The target is a metalloregulator ArsR/SmtB family transcription factor from Gammaproteobacteria.

Target sequence: MSPLSFYKCLADDTRLKILLLLVTHKSLCVCDLIDALSLSQPKISRHLADLRKCNVVEAQRQGKWMYYQLHTGLPEWAQRVLKTTEQANQDYMQEAYNRLEHAMSNNCQETSS

Starting minibinder sequence: SKKLGEEEGRKALNRLLFFAFSEMVERGPEAFTIKNVVRAADKVLEEMSKLISKSLLEKYFEEIVEQFAELGKDEEQEKARKELRKLRKKYLQ

The two are predicted to dock like this:
Amino acid sequence: MSPLSFYKCLADDTRLKILLLLVTHKSLCVCDLIDALSLSQPKISRHLADLRKCNVVEAQRQGKWMYYQLHTGLPEWAQRVLKTTEQANQDYMQEAYNRLEHAMSNNCQETSS
Amino acid sequence: SKKLGEEEGRKALNRLLFFAFSEMVERGPEAFTIKNVVRAADKVLEEMSKLISKSLLEKYFEEIVEQFAELGKDEEQEKARKELRKLRKKYLQ
Repeated sequence: MSPLSFYKCLADDTRLKILLLLVTHKSLCVCDLIDALSLSQPKISRHLADLRKCNVVEAQRQGKWMYYQLHTGLPEWAQRVLKTTEQANQDYMQEAYNRLEHAMSNNCQETSS
Repeated sequence: SKKLGEEEGRKALNRLLFFAFSEMVERGPEAFTIKNVVRAADKVLEEMSKLISKSLLEKYFEEIVEQFAELGKDEEQEKARKELRKLRKKYLQ
């Protein structure tokens, strides 16, 4: 992965916030991301597809649910960029962190059998 | 055989939308053509038509159109809405 393609992938407000949420959490489902970012499911889905194409996130199926995490092949320098960005810009993420904490305590129930 | 009421119909719709959008993410952004978006919406409407009354499906139809149109780029969404709305004749006439 070149530095340029990595930074082009980050150059979107929603994609950046998704990546910073995945830095602070190991894996998240789509409903967590919807709640944290207060966006519609199709908008989150579009951005997740873009992030998968640039090889910065990967998906794993766990039962009925799809979970997303940072791609295991992400270079260590790119991981450090994301981590440093998150550490230095927690105000940028504060609303998303607050919503995510609240949503995870209420659980995602739409796919229970 | 037995049609779902409003509460269970809403839950079924949410589950089908979640599954449909997760499949689109797996296929990648190049699969987000208007043709494929309409095909995905058609599958959701077909399943819902088996589960809920036409009256209740009428209430969800525009929501389904808007949700699938939002998968596309902003400049393509109105064209997608027009194609998606053609599904009305298939399920609600």

All structures and effects on binding here are computed predictions, untested by experiment.

The binder's Leu71, in helix 3, rests against target Pro42 and makes a backbone hydrogen bond to target Arg46. Should changing leucine 71 to alanine make binding worse than in the template, the best design so far?

Result: No, it is predicted to bind better, and this mutant becomes the template. Ala71 keeps both contacts. Binder Phe18, Phe32 and Glu70 gain contacts with target Val30, Ser45 and Lys43 respectively, while binder Glu30 loses its salt bridge to target Lys53. The smaller side chain may let the binder settle closer.

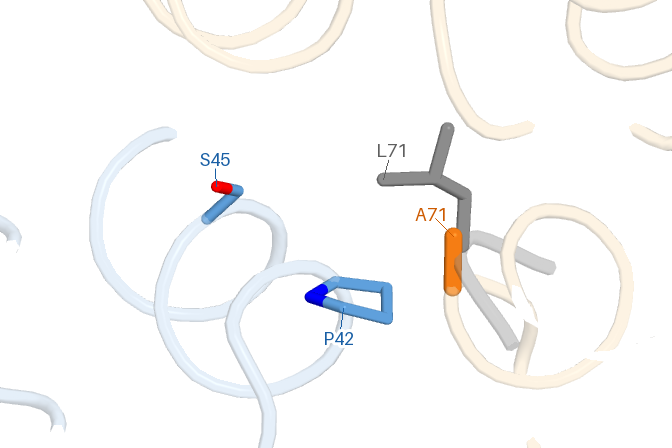
Leucine 71 to alanine near target Pro42 and Ser45, with the old side chain gray, the new one orange and target residues blue. The close-ups each come from a single predicted structure, whose polar contacts are dashed; the text follows the consensus of the predictions, so the two can differ.

Binder Lys11, in helix 1, has no lasting contact with the target. Might changing lysine 11 to arginine weaken binding?

Result: No; predicted binding is similar, and the template stays. Arginine also finds no stable partner, which probably explains the lack of effect.

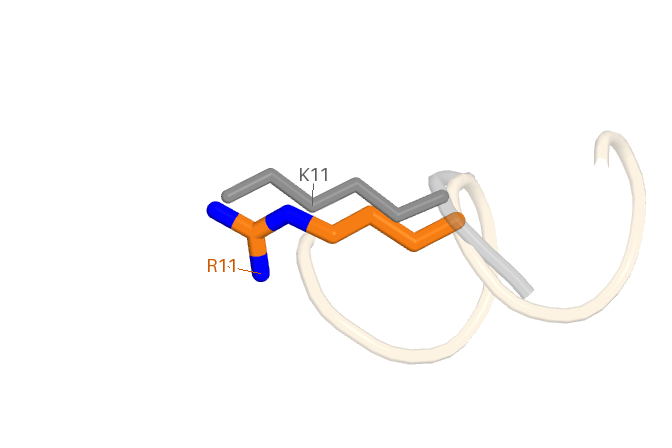
Lysine 11 to arginine, with no target residue near enough to draw.

Binder Val25, in helix 1, nestles against target Ser45, Leu48 and Tyr68, with a backbone hydrogen bond to Arg52. What consequence does changing valine 25 to phenylalanine have?

Result: Predicted binding becomes weaker. The ring adds target Ala49, Arg52 and Ala59 to its packing but leaves Ser45, and binder Glu70 loses its contact with target Pro42 and salt bridge to Lys43. Extra bulk here may push the rest of the interface out of place.

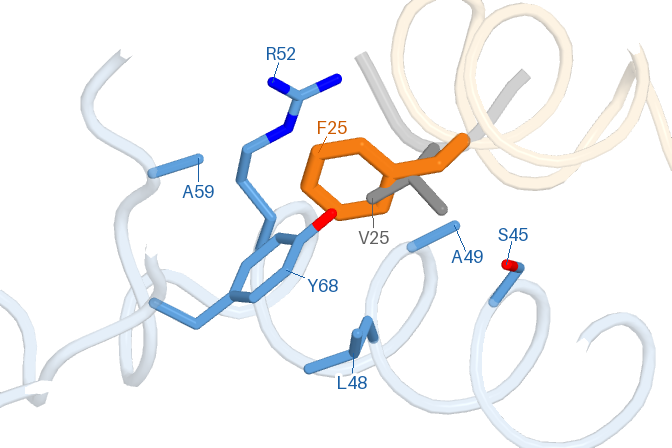
Valine 25 to phenylalanine among target Ser45, Leu48, Ala49, Arg52, Ala59 and Tyr68.

Binder Phe21, in helix 1, lies against target Gln41 and Pro42, while binder Ala71 meets target Pro42 and Arg46. Should changing phenylalanine 21 to leucine and alanine 71 to phenylalanine give a poorer binder?

Result: Yes, it is predicted to be far worse than the template. No reliable bound arrangement emerges. Lost ring packing and crowding near target Pro42 are both plausible, but this pair cannot separate them.

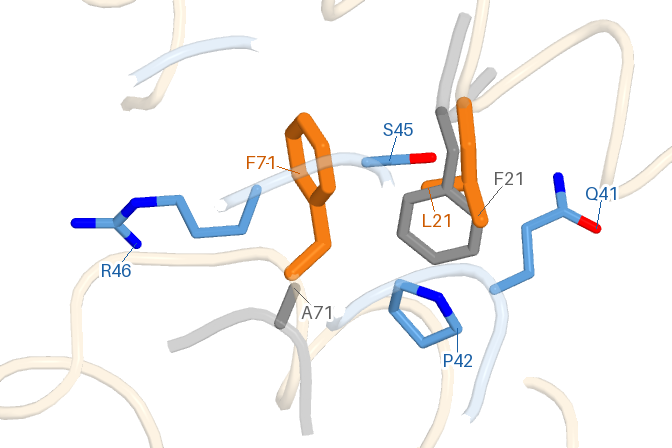
Phenylalanine 21 to leucine and alanine 71 to phenylalanine, with target Gln41, Pro42, Ser45 and Arg46.

Binder Glu70, in helix 3, hydrogen-bonds to target Ser40, touches Pro42 and forms a salt bridge with Lys43. Might changing glutamate 70 to aspartate impair binding?

Result: No; similar binding is expected, so the template stands. The shorter acid keeps these contacts, suggesting that either length serves. A new salt bridge from binder Asp74 to target Lys43 brings no evident benefit.

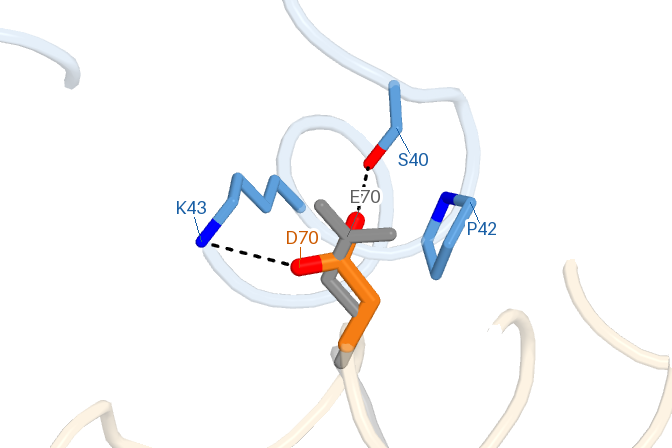
Glutamate 70 to aspartate beside target Ser40, Pro42 and Lys43.

Binder Phe32 reaches from a loop to Ser45, Arg46 and Ala49 on a target helix. What does changing phenylalanine 32 to glutamine do?

Result: Predicted binding becomes much weaker, and the binder can no longer be placed with confidence. A flexible polar side chain probably cannot replace the broad nonpolar face that the ring lays on this helix.

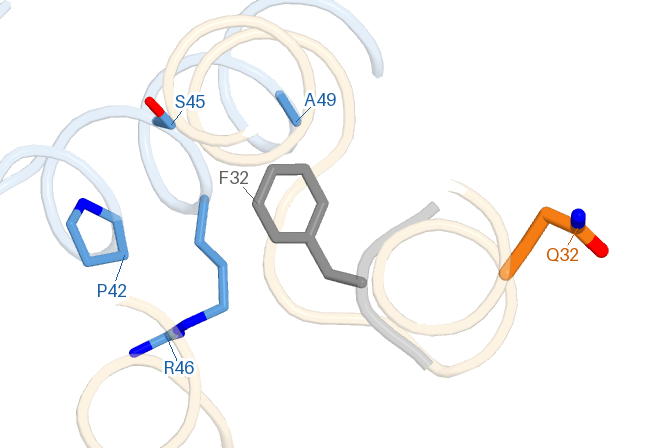
Phenylalanine 32 to glutamine, with the mutant overlaid on the template's pose beside target Pro42, Ser45, Arg46 and Ala49.

Binder Phe32 and Ala71 both meet target Arg46, and Ala71 also touches target Pro42. Should a mutant changing phenylalanine 32 to glutamate and alanine 71 to tryptophan bind worse than the template?

Result: Yes, far worse by prediction, with no dependable model of the complex. Removing the Phe32 ring could be enough, as with glutamine, so the tryptophan's share is unknown.

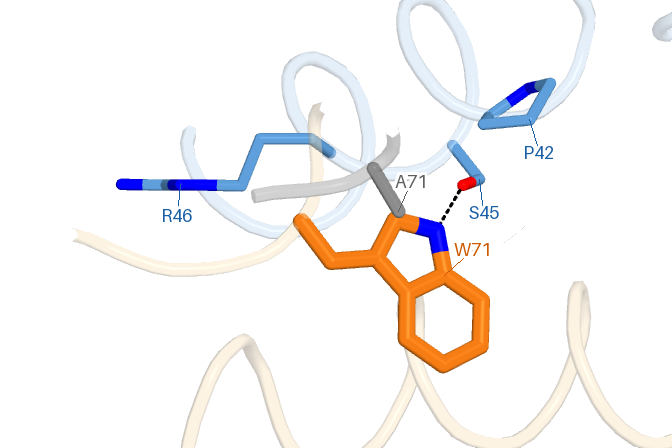
Alanine 71 to tryptophan near target Pro42, Ser45 and Arg46.

Binder Phe18, in helix 1, contacts target Val30 and Trp65 and makes a backbone hydrogen bond to Gln41; binder Phe32 covers target Ser45, Arg46 and Ala49. Might changing phenylalanine 18 to leucine and phenylalanine 32 to asparagine reduce binding?

Result: Yes, much poorer binding is expected. Leu18 touches target Gln41 and Trp65 but not Val30, and Asn32 only grazes target Arg46 and Ala49. Binder Ala71 loses its contacts too. Thinner packing at either edited site could be responsible.

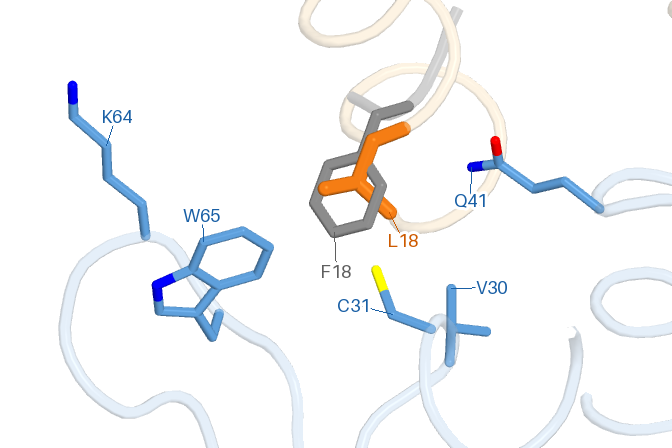
Phenylalanine 18 to leucine among target Val30, Cys31, Gln41, Lys64 and Trp65.

The binder's Phe21 ring sits on target Gln41 and Pro42. What follows from changing phenylalanine 21 to tyrosine?

Result: Computed binding weakens. Tyr21 keeps both partners and adds target Ser45, but binder Ala71 comes away from target Pro42. The added hydroxyl may be awkward to fit into this snug site.

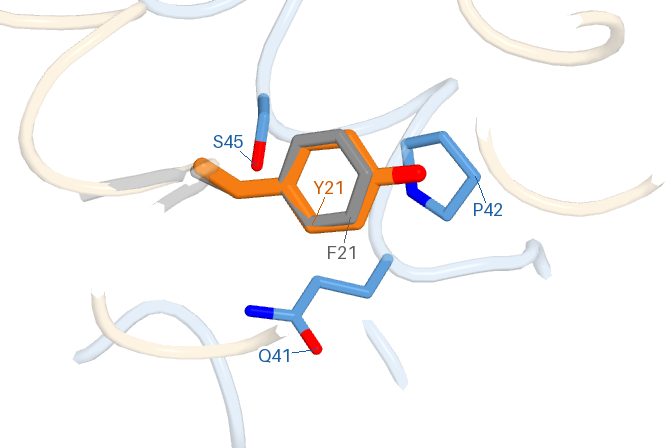
Phenylalanine 21 to tyrosine beside target Gln41, Pro42 and Ser45.

Binder Leu17, in helix 1, only brushes target Gln41, while binder Phe21 presses on that residue and target Pro42. Should changing leucine 17 to glutamate and phenylalanine 21 to glutamine worsen binding?

Result: Yes, the prediction is far worse than for the template. Glu17 stays peripheral, Gln21 touches target Gln41, Pro42 and Ser45, and binder Glu70 loses target Lys43. Polar glutamine may be a poor substitute for the ring, though the new charge could also matter.

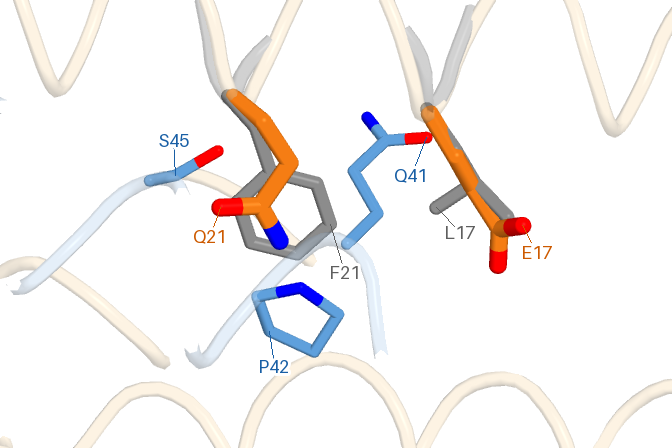
Phenylalanine 21 to glutamine and leucine 17 to glutamate, with target Gln41, Pro42 and Ser45.

In binder helix 1, Ser22 has no regular target partner, while Glu26 holds target Arg52 through a salt bridge and a backbone hydrogen bond. Might changing serine 22 to alanine and glutamate 26 to leucine weaken binding?

Result: Yes, much poorer binding is expected. Leu26 keeps the backbone bond and touches target Met66 but cannot form the salt bridge. Since Ala22 remains out of contact, the lost charge is the likelier cause, though it is not isolated.

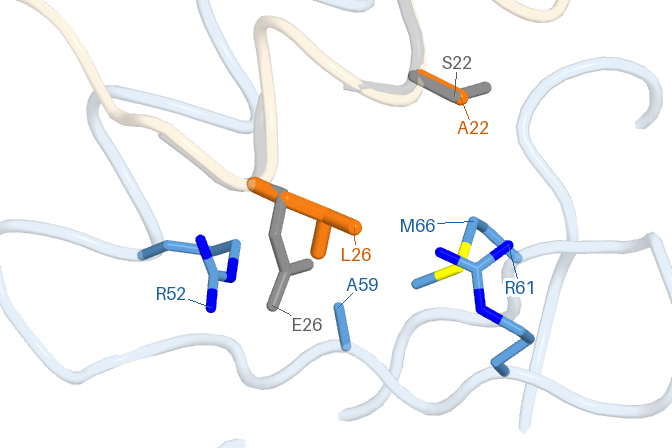
Glutamate 26 to leucine and serine 22 to alanine, with target Arg52, Ala59, Arg61 and Met66.

Binder Gln67, in helix 3, just skims target Pro42. What effect does changing glutamine 67 to methionine have?

Result: Essentially none is predicted, and the template stays. Met67 now packs against target Pro42 and binder Phe21 reaches target Ser45. These gains may be offset as binder Phe18 leaves target Val30 and binder Glu70 loses its salt bridge.

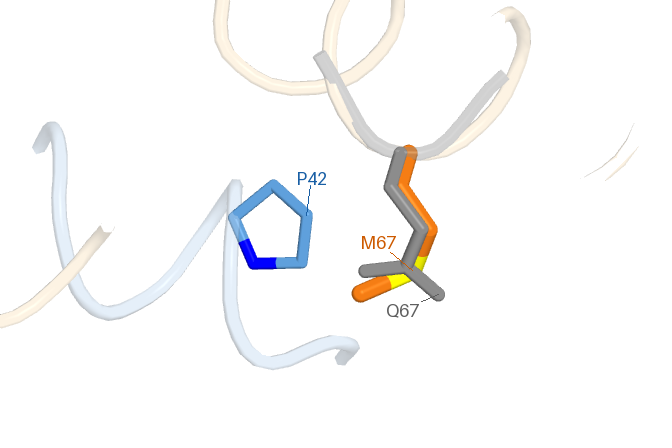
Glutamine 67 to methionine beside target Pro42.

Should changing phenylalanine 21 to serine, where the binder covers target Gln41 and Pro42, make binding worse than in the template?

Result: Yes, it is predicted to be far worse. Ser21 reaches only target Gln41, and binder Val25 and Glu26 lose their backbone bonds to target Arg52. This single edit suggests that the ring helps seat the wider helix.

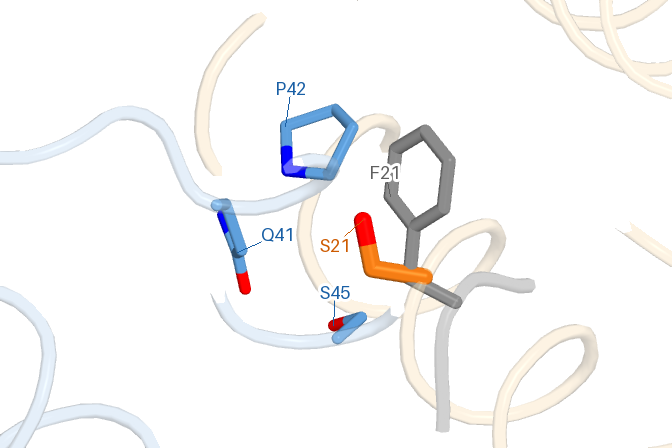
Phenylalanine 21 to serine near target Gln41, Pro42 and Ser45.

Binder Phe18 engages target Val30, Gln41 and Trp65, and binder Ala71 engages target Pro42 and Arg46. Might changing phenylalanine 18 to asparagine and alanine 71 to tyrosine hurt binding?

Result: Yes, poorer binding is expected. Asn18 retains only target Trp65. Tyr71 spreads over target Pro42, Ser45 and Arg46, while binder Phe32 loses target Ser45. Reduced packing at 18, crowding at 71, or both may be to blame.

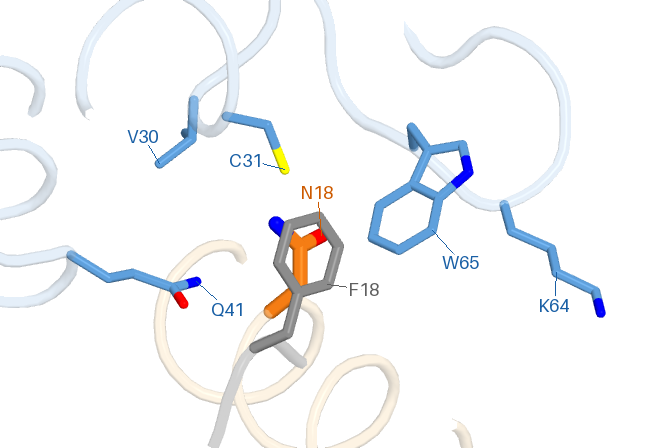
Phenylalanine 18 to asparagine among target Val30, Cys31, Gln41, Lys64 and Trp65.

Binder Asn14, in helix 1, makes no persistent target contact, while nearby Phe18 leans on target Val30 and Trp65. What comes of changing asparagine 14 to histidine and phenylalanine 18 to tyrosine?

Result: Predicted binding becomes stronger, and both edits enter the template. Tyr18 keeps the ring's packing and hydrogen-bonds to the backbone of target Met66, in place of the earlier bond to Gln41. Binder Glu70 lets go of target Lys43. As His14 has no stable partner, the new hydrogen bond is the likelier explanation, although neither edit is tested alone.

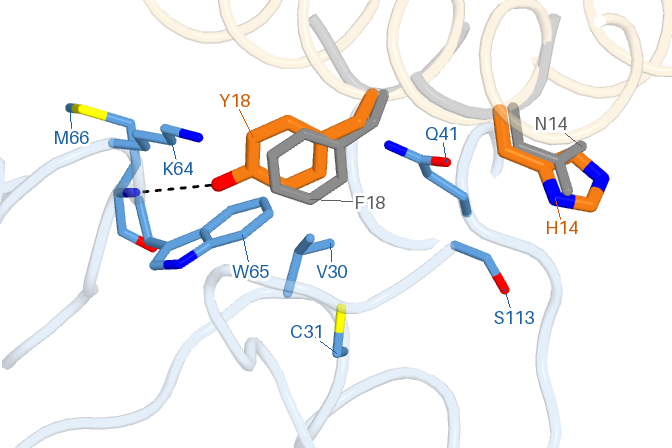
Phenylalanine 18 to tyrosine and asparagine 14 to histidine, with target residues including Val30, Gln41, Trp65 and Met66.

Binder Val25 fits against target Ser45, Leu48 and Tyr68, and binder Phe32 against target Ser45, Arg46 and Ala49. Should changing valine 25 to methionine and phenylalanine 32 to leucine give a poorer binder?

Result: Yes, modelled binding is far worse than the template's. The binder shifts, moving Met25 onto target Pro42, Ser45 and Arg46 and leaving Leu32 scarcely in contact. Binder Tyr18 loses its bond to target Met66. Both replacements are hydrophobic, so shape apparently matters at one or both sites.

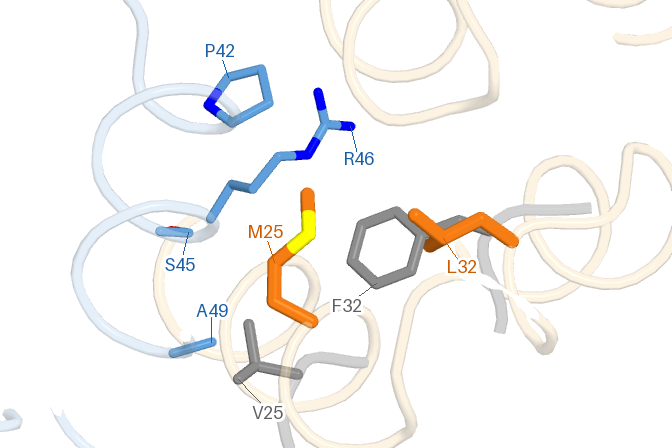
Valine 25 to methionine and phenylalanine 32 to leucine, with the old binder overlaid on the new pose beside target Pro42, Ser45, Arg46 and Ala49.

Neither Lys11 nor Arg27 in binder helix 1 consistently touches the target. Might changing lysine 11 to arginine and arginine 27 to alanine diminish binding?

Result: No; similar binding is expected, and the template is retained. Both new residues stay out of steady contact, which likely explains the tolerance.

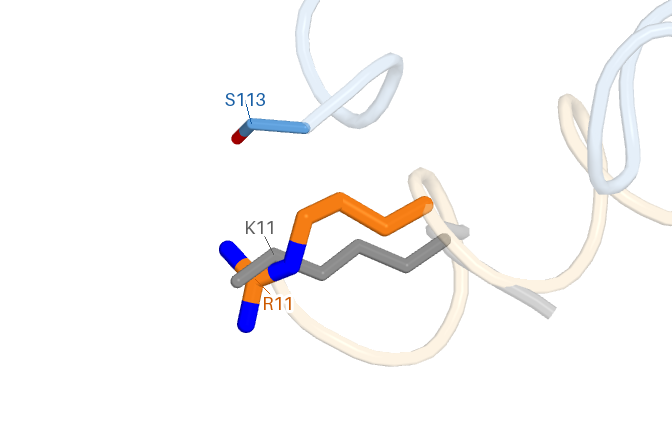
Lysine 11 to arginine, with target Ser113.

The best design overall carries leucine 71 to alanine, asparagine 14 to histidine and phenylalanine 18 to tyrosine. It is predicted to bind far better than the start, with a confidently modelled interface.

Final sequence: SKKLGEEEGRKALHRLLYFAFSEMVERGPEAFTIKNVVRAADKVLEEMSKLISKSLLEKYFEEIVEQFAEAGKDEEQEKARKELRKLRKKYLQ

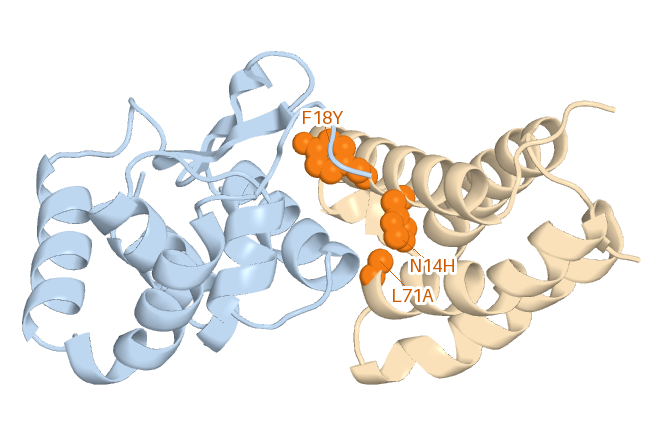
The final complex, with the target pale blue, the binder pale orange and side chains that differ from the start as orange spheres.

Against this target, the predictions favor phenylalanine at binder position 21, over target Gln41, Pro42 and Ser45, and at position 32, over target Ser45, Arg46 and Ala49. They favor a compact valine at 25 against target Leu48 and Tyr68, and a small alanine at 71 beside target Pro42. Paired edits also point to tyrosine at 18, reaching target Val30, Trp65 and the Met66 backbone, and to glutamate at 26 near target Arg52, although that salt bridge is absent from the final model. Either acid serves at 70 beside target Ser40, and its salt bridge to Lys43 appears dispensable. Binder Pro29, never edited, touches target Ala49 and Lys53.

The predictions disfavor small or polar replacements for the rings at 21 and 32, extra bulk at 25 and probably large residues at 71. A side chain that touches more of the target can still lower predicted binding when contacts elsewhere are lost.